Mutating a nanobody against a DUF982 domain-containing protein

The target is a DUF982 domain-containing protein from Hyphomicrobiales: MSEKTFATPIHLKLSSKRQTVVRTVWEAHELLRQWPGRRGREYRAALQRCLDALDGLTSVNRASRCFAAAARESGLLLA

The starting nanobody, numbered sequentially like the target, is: QVQLQESGGGLVQAGGSLRLSCAVSGSTVRILTIDWYRQAPGKQRELVASLVGRRYLYYADSVKGRFTITRDNAKNTVYLQMNSLKPEDTAVYYCHAFSISGGSDPSSLHYWGQGTQVTVSS

Backbone model:
């Protein structure tokens, strides 16, 4: 059982026909490594917060919010 | 520029052990994640283990309990201890490092070693 599960899964639209659901900090980290969107300010914050959350240095909820912000920055966030 | 050099591969009987090393040199960028991947002939490269940030460890289900990734910062080296080896662990093992460039618009940086062959005979 993963200890780093998002309270609410984050839904992304990666292309016109491709969607994915991100449920854990690990999955978010993996996607950030192969990020299809902009790597702007919110991307940098998300990457660092996911690393910190995996290390137990910040909350999963904070990593989730930062990851959602990165997805929004790149126009990938659904609803 | 980051350079990764694997060593420690070889031929071993099933049930045996090997320790792979990945020496990291030439880096002026912060390495965020060090991974071990493997690729058997005719198969896609698969993630085996990761050391993420300072302490987070990931293992593929197929190697959990048998493989251990560790780091020696004094030697700038990451290890993969492989115990209870099975013929299906036979593959070329690759060290991989992930980083990002500096600045306000970072690029993803991926570095790969040359690979080291591990062959497990029955």
């Amino acid at each position: 059982m993963s200890e780093k599960t998002f309270a609410t899964p984050i839904h992304l639209k990666l292309s016109s026909k491709r969607q994915t659901v991100v449920r854990t900090v690990w999955e978010a980290h993996e996607l950030l490594r192969q990020w299809p969107g902009r790597r702007g300010r919110e991307y940098r914050a998300a990457l660092q917060r996911c690393l910190d959350a995996l290390d137990g240095l910040t909350s999963v909820n904070r990593a989730s919010r930062c990851f959602a912000a990165a997805a929004r920055e790149s126009g990938l966030l659904l609803a | 520029q980051v350079q990764l050099q694997e060593s420690g591969g070889g031929l071993v009987q099933a049930g045996g052990s090997l320790r792979l090393s990945c020496a990291v040199s030439g880096s002026t960028v912060r390495i965020l994640t060090i991974d071990w991947y493997r690729q058997a002939p005719g198969k896609q490269r698969e993630l085996v283990a990761s050391l993420v940030g300072r302490r987070y460890l990931y293992y593929a289900d197929s190697v959990k309990g048998r493989f251990t990734i560790t780091r020696d910062n004094a030697k700038n080296t990451v290890y993969l201890q492989m115990n209870s080896l099975k013929p299906e662990d036979t593959a070329v093992y690759y060290c991989h490092a992930f980083s990002i460039s500096g600045g306000s618009d970072p690029s993803s940086l991926h570095y790969w070693g040359q690979g080291t062959q591990v062959t497990v005979s029955s």

All structures and effects on binding described here are computed predictions, not laboratory measurements.

1. Does Ser50Arg, made in the starting design, help or harm binding? It is predicted to harm it badly. The binder's Ser50, in CDR2, rests against the target's Trp26, and the mutant yields no dependable model of the complex. A long, charged arginine probably cannot fit where the small serine sits. The starting design stays as the parent, the best design so far.

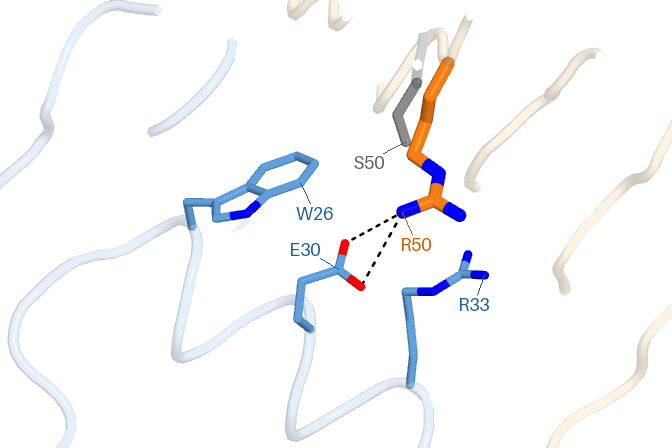
Ser50Arg beside the target's Trp26, Glu30 and Arg33, with the old side chain gray, the new one orange and target residues blue. These views use one predicted model apiece and draw its polar contacts as dashes; a bond that most other predictions lack is treated as absent in the text.

2. If Arg55His is introduced, does predicted binding go down? No, it holds steady. This CDR2 residue hydrogen-bonds to the target's Asp55 through its backbone, which histidine does equally well, and the binder's neighbouring Arg54 now also leans on that aspartate. The positive charge at binder position 55 seems dispensable. The parent is kept.

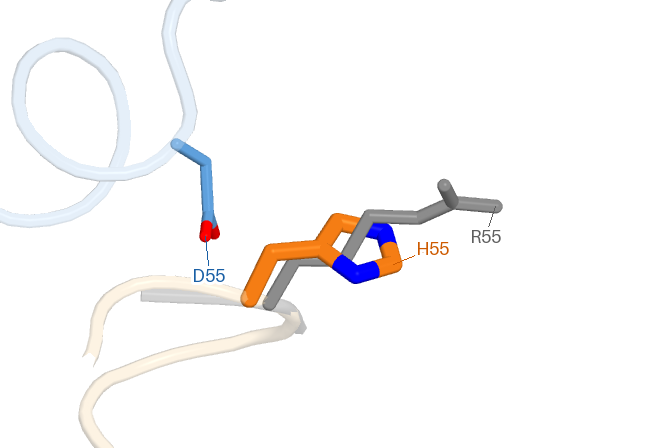
Arg55His with the target's Asp55.

3. After Ile100Met, is the nanobody expected to bind more or less avidly? Apparently neither. In CDR3, methionine keeps isoleucine's contact with the target's Leu47 and also reaches its Arg44. The binder's Leu109 meets the target's Arg39, but the binder's Pro106 and Ser50 lose their packing. A flexible hydrophobic chain seems to fit, with gains and losses perhaps cancelling, and the mutation is not adopted.

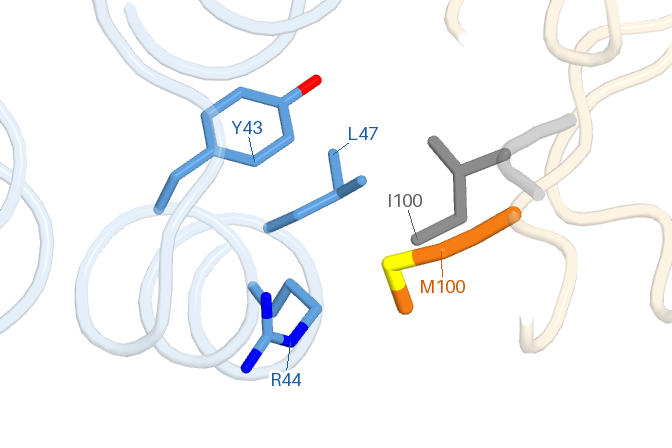
Ile100Met with the target's Tyr43, Arg44 and Leu47.

4. Is predicted binding better after Arg30Lys? Not better, just about the same. The binder's Arg30, in CDR1, hydrogen-bonds to the target's Gln48, whereas the shorter lysine finds no lasting partner. That bond evidently contributes little, as is common for polar contacts that water can replace. The parent stands.

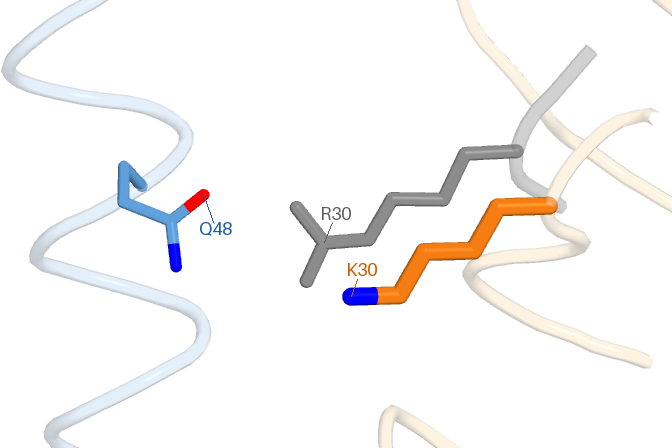
Arg30Lys with the target's Gln48.

5. Is Thr33Tyr favourable or unfavourable for binding? It is computed to be strongly unfavourable. The binder's Thr33, in CDR1, hydrogen-bonds to the target's His29, and with tyrosine the complex can no longer be modelled reliably. Tyrosine also has a hydroxyl, but carries it at the far end of a bulky ring, presumably out of position for this bond. Threonine stays.

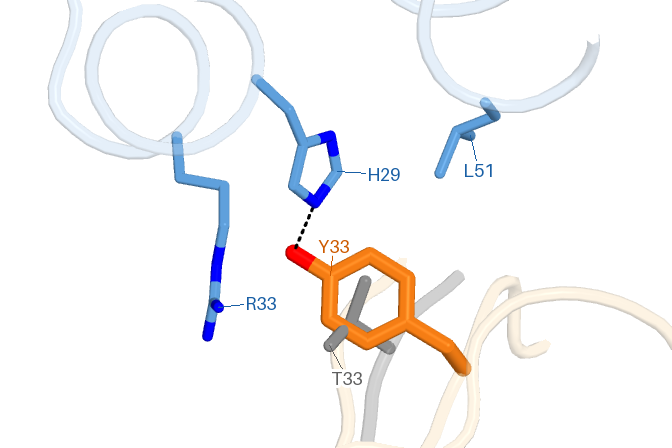
Thr33Tyr with the target's His29, Arg33 and Leu51.

6. What does Tyr56Leu do to predicted affinity? It lowers it sharply. The binder's Tyr56, in CDR2, lies against the target's Trp26 and Leu54, and the leucine mutant settles into no convincing bound arrangement. Hydrophobicity alone seems insufficient here, since this patch probably needs the broad, flat face of a ring. The mutation is dropped.

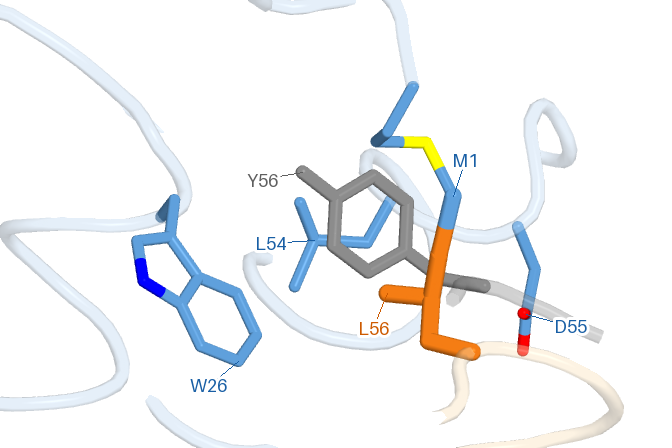
Tyr56Leu with the target's Met1, Trp26, Leu54 and Asp55.

7. Does Phe98Tyr help or harm binding? It harms it greatly, according to the prediction. The binder's Phe98, in CDR3, fits against the target's Arg33 and Leu47, and adding just a hydroxyl leaves the nanobody's placement uncertain. The site may be snug, with neither room nor a partner for a polar group at the ring's tip. The parent keeps phenylalanine.

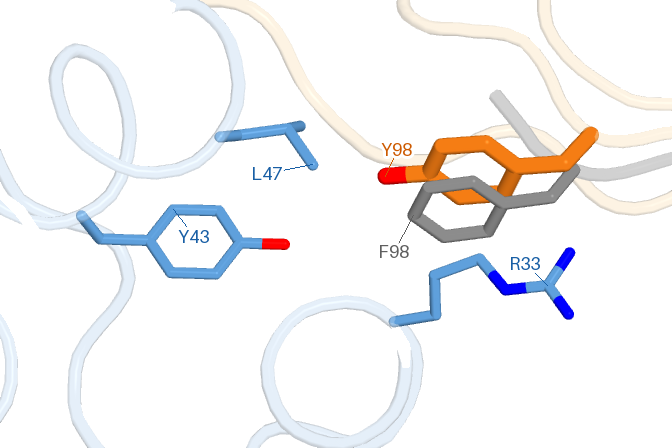
Phe98Tyr with the target's Arg33, Tyr43 and Leu47.

8. With Asp35Asn, does modelled binding go down? Yes, it drops steeply. The binder's Asp35, in CDR1, forms a salt bridge with the target's Arg33, and the mutant gives no trustworthy complex. Asparagine has nearly the same shape but is neutral, so the negative charge is very likely what matters. Aspartate is retained.

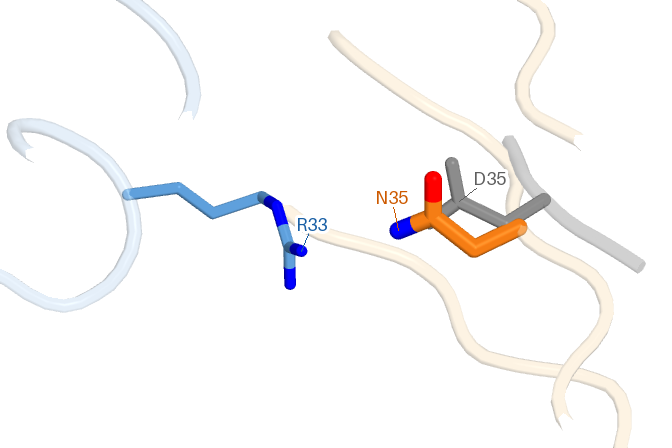
Asp35Asn with the target's Arg33.

9. After Ser108Val, is binding predicted to be more or less avid? More avid, it seems. This CDR3 residue trades a hydrogen bond with the target's Arg39 for light contact with the target's Leu32, Arg33, Arg39 and Tyr43. Meanwhile, the backbones of the binder's Ser101 and Pro106 gain hydrogen bonds to the target's Arg44 and Arg39, respectively. A small nonpolar side chain may seat the loop better against these arginines. This mutant becomes the parent.

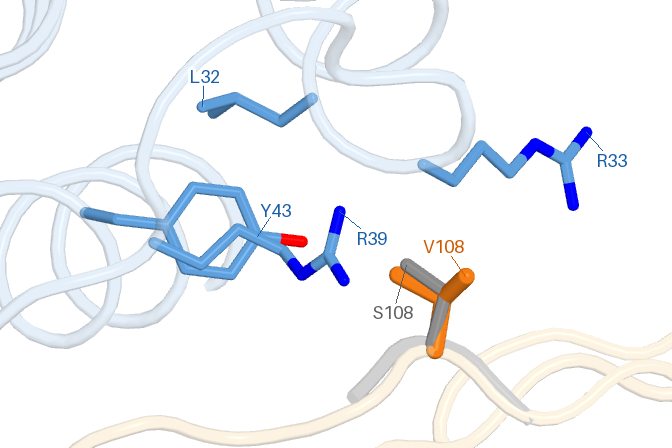
Ser108Val with the target's Leu32, Arg33, Arg39 and Tyr43.

10. Is binding better after Val52Ala? Yes, the prediction improves. In CDR2, valine presses on the target's Trp26, His29 and Leu54, while alanine only grazes these and the target's Leu51 and Asp55. The binder's Phe98 now reaches His29, although its framework Leu47 leaves Trp26. Removing bulk may let the surrounding residues settle more comfortably. The mutation joins Ser108Val in the new parent.

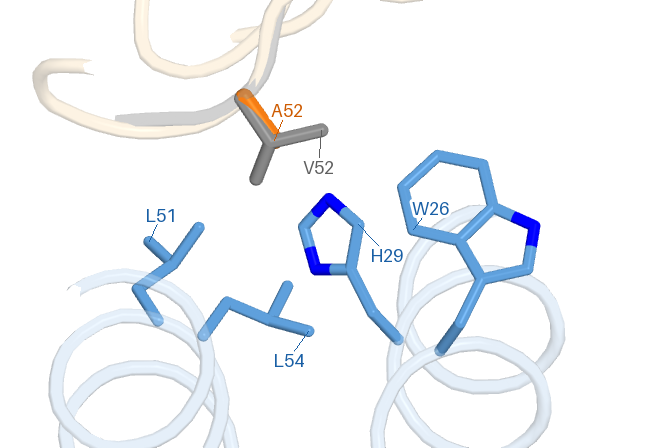
Val52Ala with the target's Trp26, His29, Leu51 and Leu54.

11. Is Thr33Val predicted to be favourable or unfavourable? Very unfavourable. Valine matches threonine's size but cannot hydrogen-bond to the target's His29, and it merely brushes that residue and the target's Arg33 and Leu51. The binder's Phe98 loses its contact with His29 as well. Taken with the tyrosine mutant, this suggests that the position needs a hydroxyl on a short side chain. The parent is unchanged.

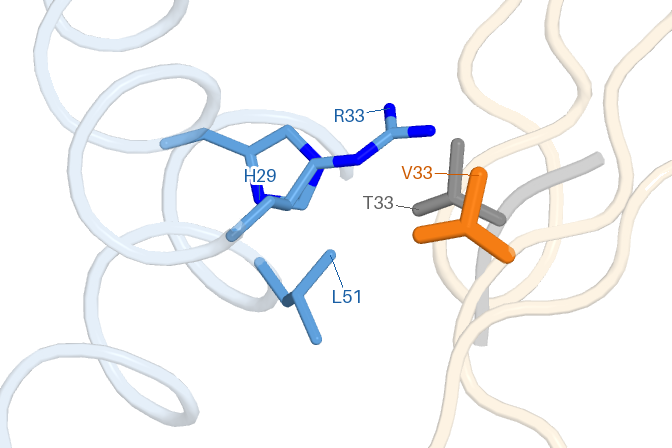
Thr33Val with the target's His29, Arg33 and Leu51.

12. What does Pro106Ala do to affinity for the target? It raises it, in the model. In CDR3, proline rests on the target's Arg44. Alanine keeps that contact, adds the target's Tyr43, and uses its backbone to hydrogen-bond with both the backbone and side chain of the target's Arg39. The binder's Asp105 also gains a salt bridge to the target's Arg38 and packs against Arg39. Replacing proline frees a backbone NH and relaxes the chain, which plausibly lets the two loops pair. This mutant is the new parent.

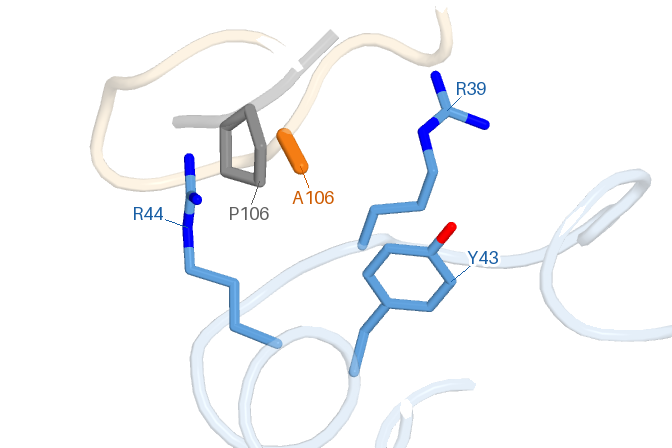
Pro106Ala with the target's Arg39, Tyr43 and Arg44.

13. Does Ile100Phe help or harm predicted binding? It harms it severely. Like methionine earlier, phenylalanine touches the target's Arg44 as well as its Leu47. However, the binder's Ser101 and Gly103 lose their backbone hydrogen bonds to Arg44, and its Asp105 loses the salt bridge to the target's Arg38. The rigid ring probably displaces CDR3 where a slimmer chain can be accommodated. Isoleucine stays.

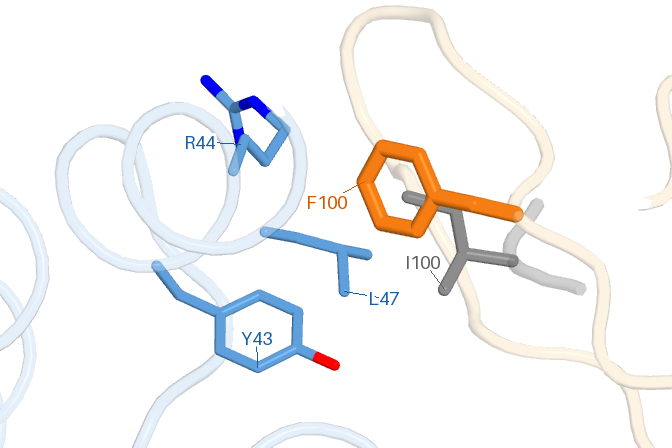
Ile100Phe with the target's Tyr43, Arg44 and Leu47.

14. If Ile34Met is introduced, is binding expected to fall? No, it stays about level. Neither side chain at this CDR1 position makes sustained contact with the target. It probably points into the nanobody's own core, where one hydrophobic residue can stand in for another. The mutation is not carried forward.

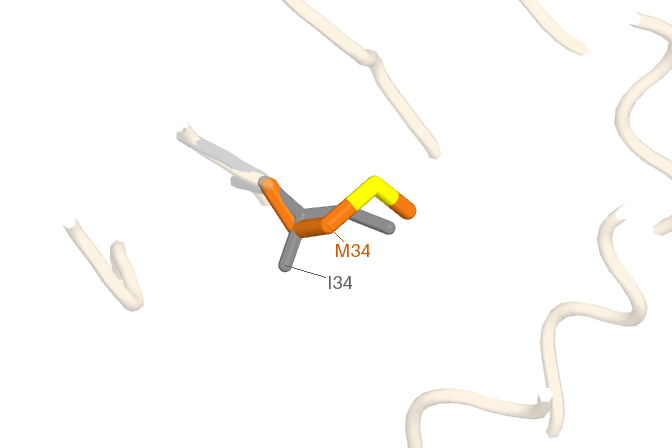
Ile34Met, with no target residue close enough to be drawn.

15. After Ser107Glu, does the nanobody bind more or less avidly? Apparently neither, as the prediction hardly moves. The binder's Ser107, in CDR3, only skims the target's Arg39. Glutamate could in principle pair with that arginine, but it forms no persistent contact, so a nearby opposite charge is no guarantee of a salt bridge. The parent remains.

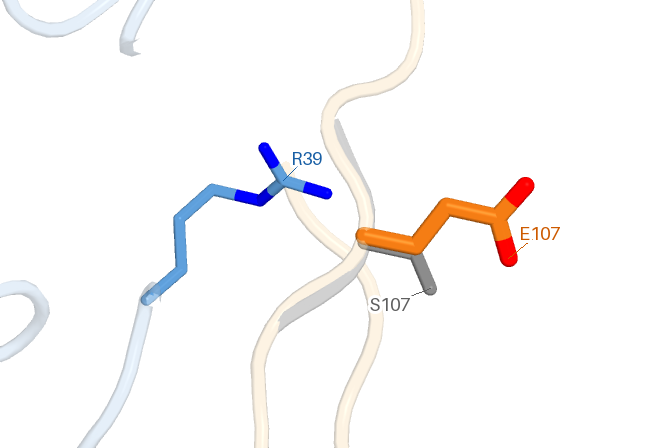
Ser107Glu with the target's Arg39.

16. Is modelled binding better after Arg55Asn? No, it is essentially unchanged. In this parent, the binder's Arg55 bonds to the target's Asp55 through both backbone and side chain. Asparagine keeps only the bond from its backbone and, as with histidine, that appears to be enough. Arginine is left in place.

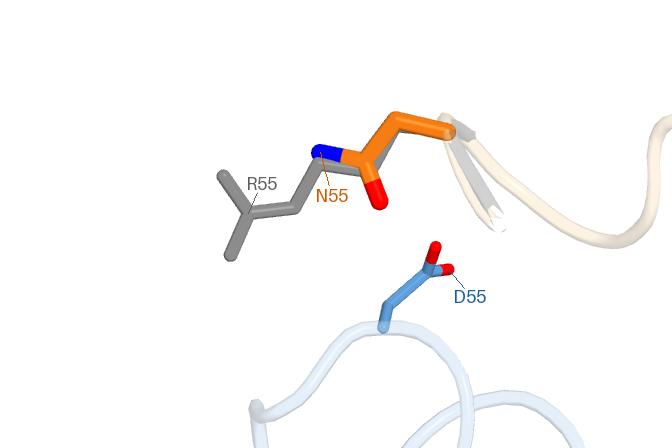
Arg55Asn with the target's Asp55.

17. Is Ser107Ala favourable or unfavourable for binding? It looks neutral in the prediction. Alanine grazes the target's Arg39 much as serine does, and the binder's Ala106 slips off the target's Arg44 at no evident cost. With glutamate also tolerated, this side chain seems to matter little. The parent is again kept.

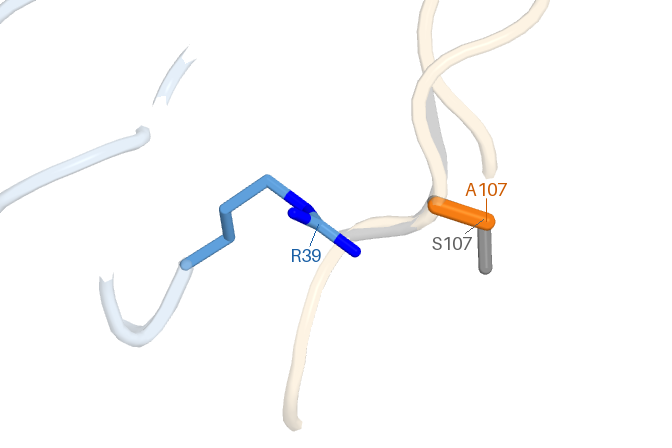
Ser107Ala with the target's Arg39.

18. What does Tyr56Lys do to computed affinity? It lowers it greatly. Lysine keeps neither tyrosine's packing on the target's Trp26 and Leu54 nor its backbone bond to the target's Asp55. The binder's Arg54 and Arg55 also lose their backbone bonds to that aspartate, and its Thr33 switches from the target's His29 to the target's Arg33. New contacts from the binder's Leu47 and Ser50 do not compensate. As with leucine, the missing ring is the likely cause, and the mutation is discarded.

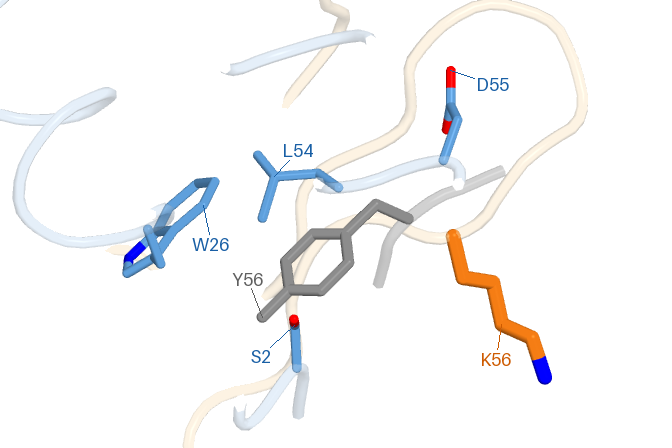
Tyr56Lys with the target's Ser2, Trp26, Leu54 and Asp55.

19. Does Phe98Val help or harm binding? It is predicted to do considerable harm. Phenylalanine spans the target's His29, Arg33 and Leu47, and valine holds none of them. The binder's Thr33, Arg55 and Ile100 lose contacts too, despite gains at its Leu47, Ala106 and Val108. Since tyrosine also fares badly, the site seems to need a large, wholly nonpolar side chain. Phenylalanine remains.

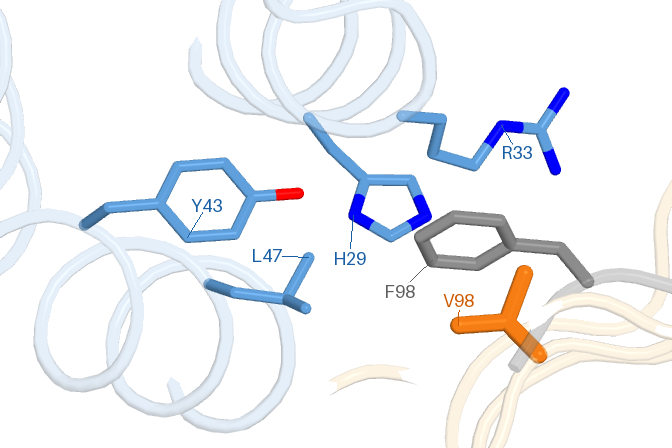
Phe98Val with the target's His29, Arg33, Tyr43 and Leu47.

The best design overall carries Val52Ala, Pro106Ala and Ser108Val. Its interface is modelled with confidence, and it is predicted to bind far better than the starting nanobody.

Its sequence is: QVQLQESGGGLVQAGGSLRLSCAVSGSTVRILTIDWYRQAPGKQRELVASLAGRRYLYYADSVKGRFTITRDNAKNTVYLQMNSLKPEDTAVYYCHAFSISGGSDASVLHYWGQGTQVTVSS

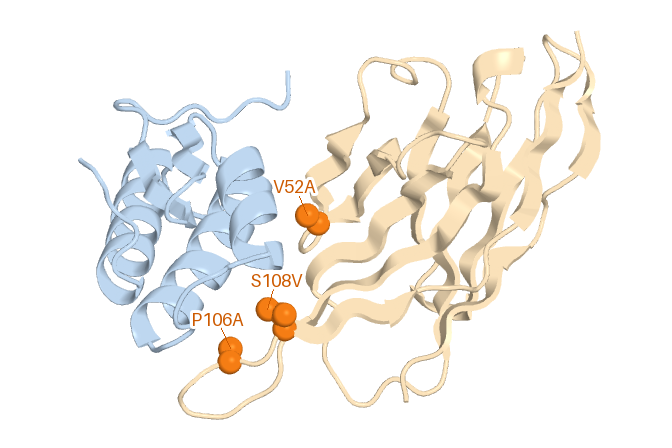
The final complex, with the target pale blue, the binder pale orange and the side chains that differ from the start as orange spheres.

So what does this target want from a binder? Against its helices, the predictions favour aromatic rings and well-placed polar groups: tyrosine at binder position 56 over the target's Trp26 and Leu54, phenylalanine at 98 across its His29, Arg33 and Leu47, a short hydroxyl-bearing side chain at 33 for its His29, and a negative charge at 35 for its Arg33. Binder position 100 suits a non-aromatic hydrophobic chain against the target's Leu47.

They also favour small side chains at binder positions 50 and 52, alanine at 106 and valine at 108. These appear to let CDR2 offer its backbone to the target's Asp55, and CDR3 engage the target's Arg38, Arg39 and Arg44 through its backbone and Asp105. Binder positions 30, 34, 55 and 107 tolerate the substitutions tried but gain nothing from them.

In the binder, the predictions argue against a large charged residue at 50, a ring at 33 or 100, an added hydroxyl at 98, and removing the hydroxyl at 33, the charge at 35 or the rings at 56 and 98.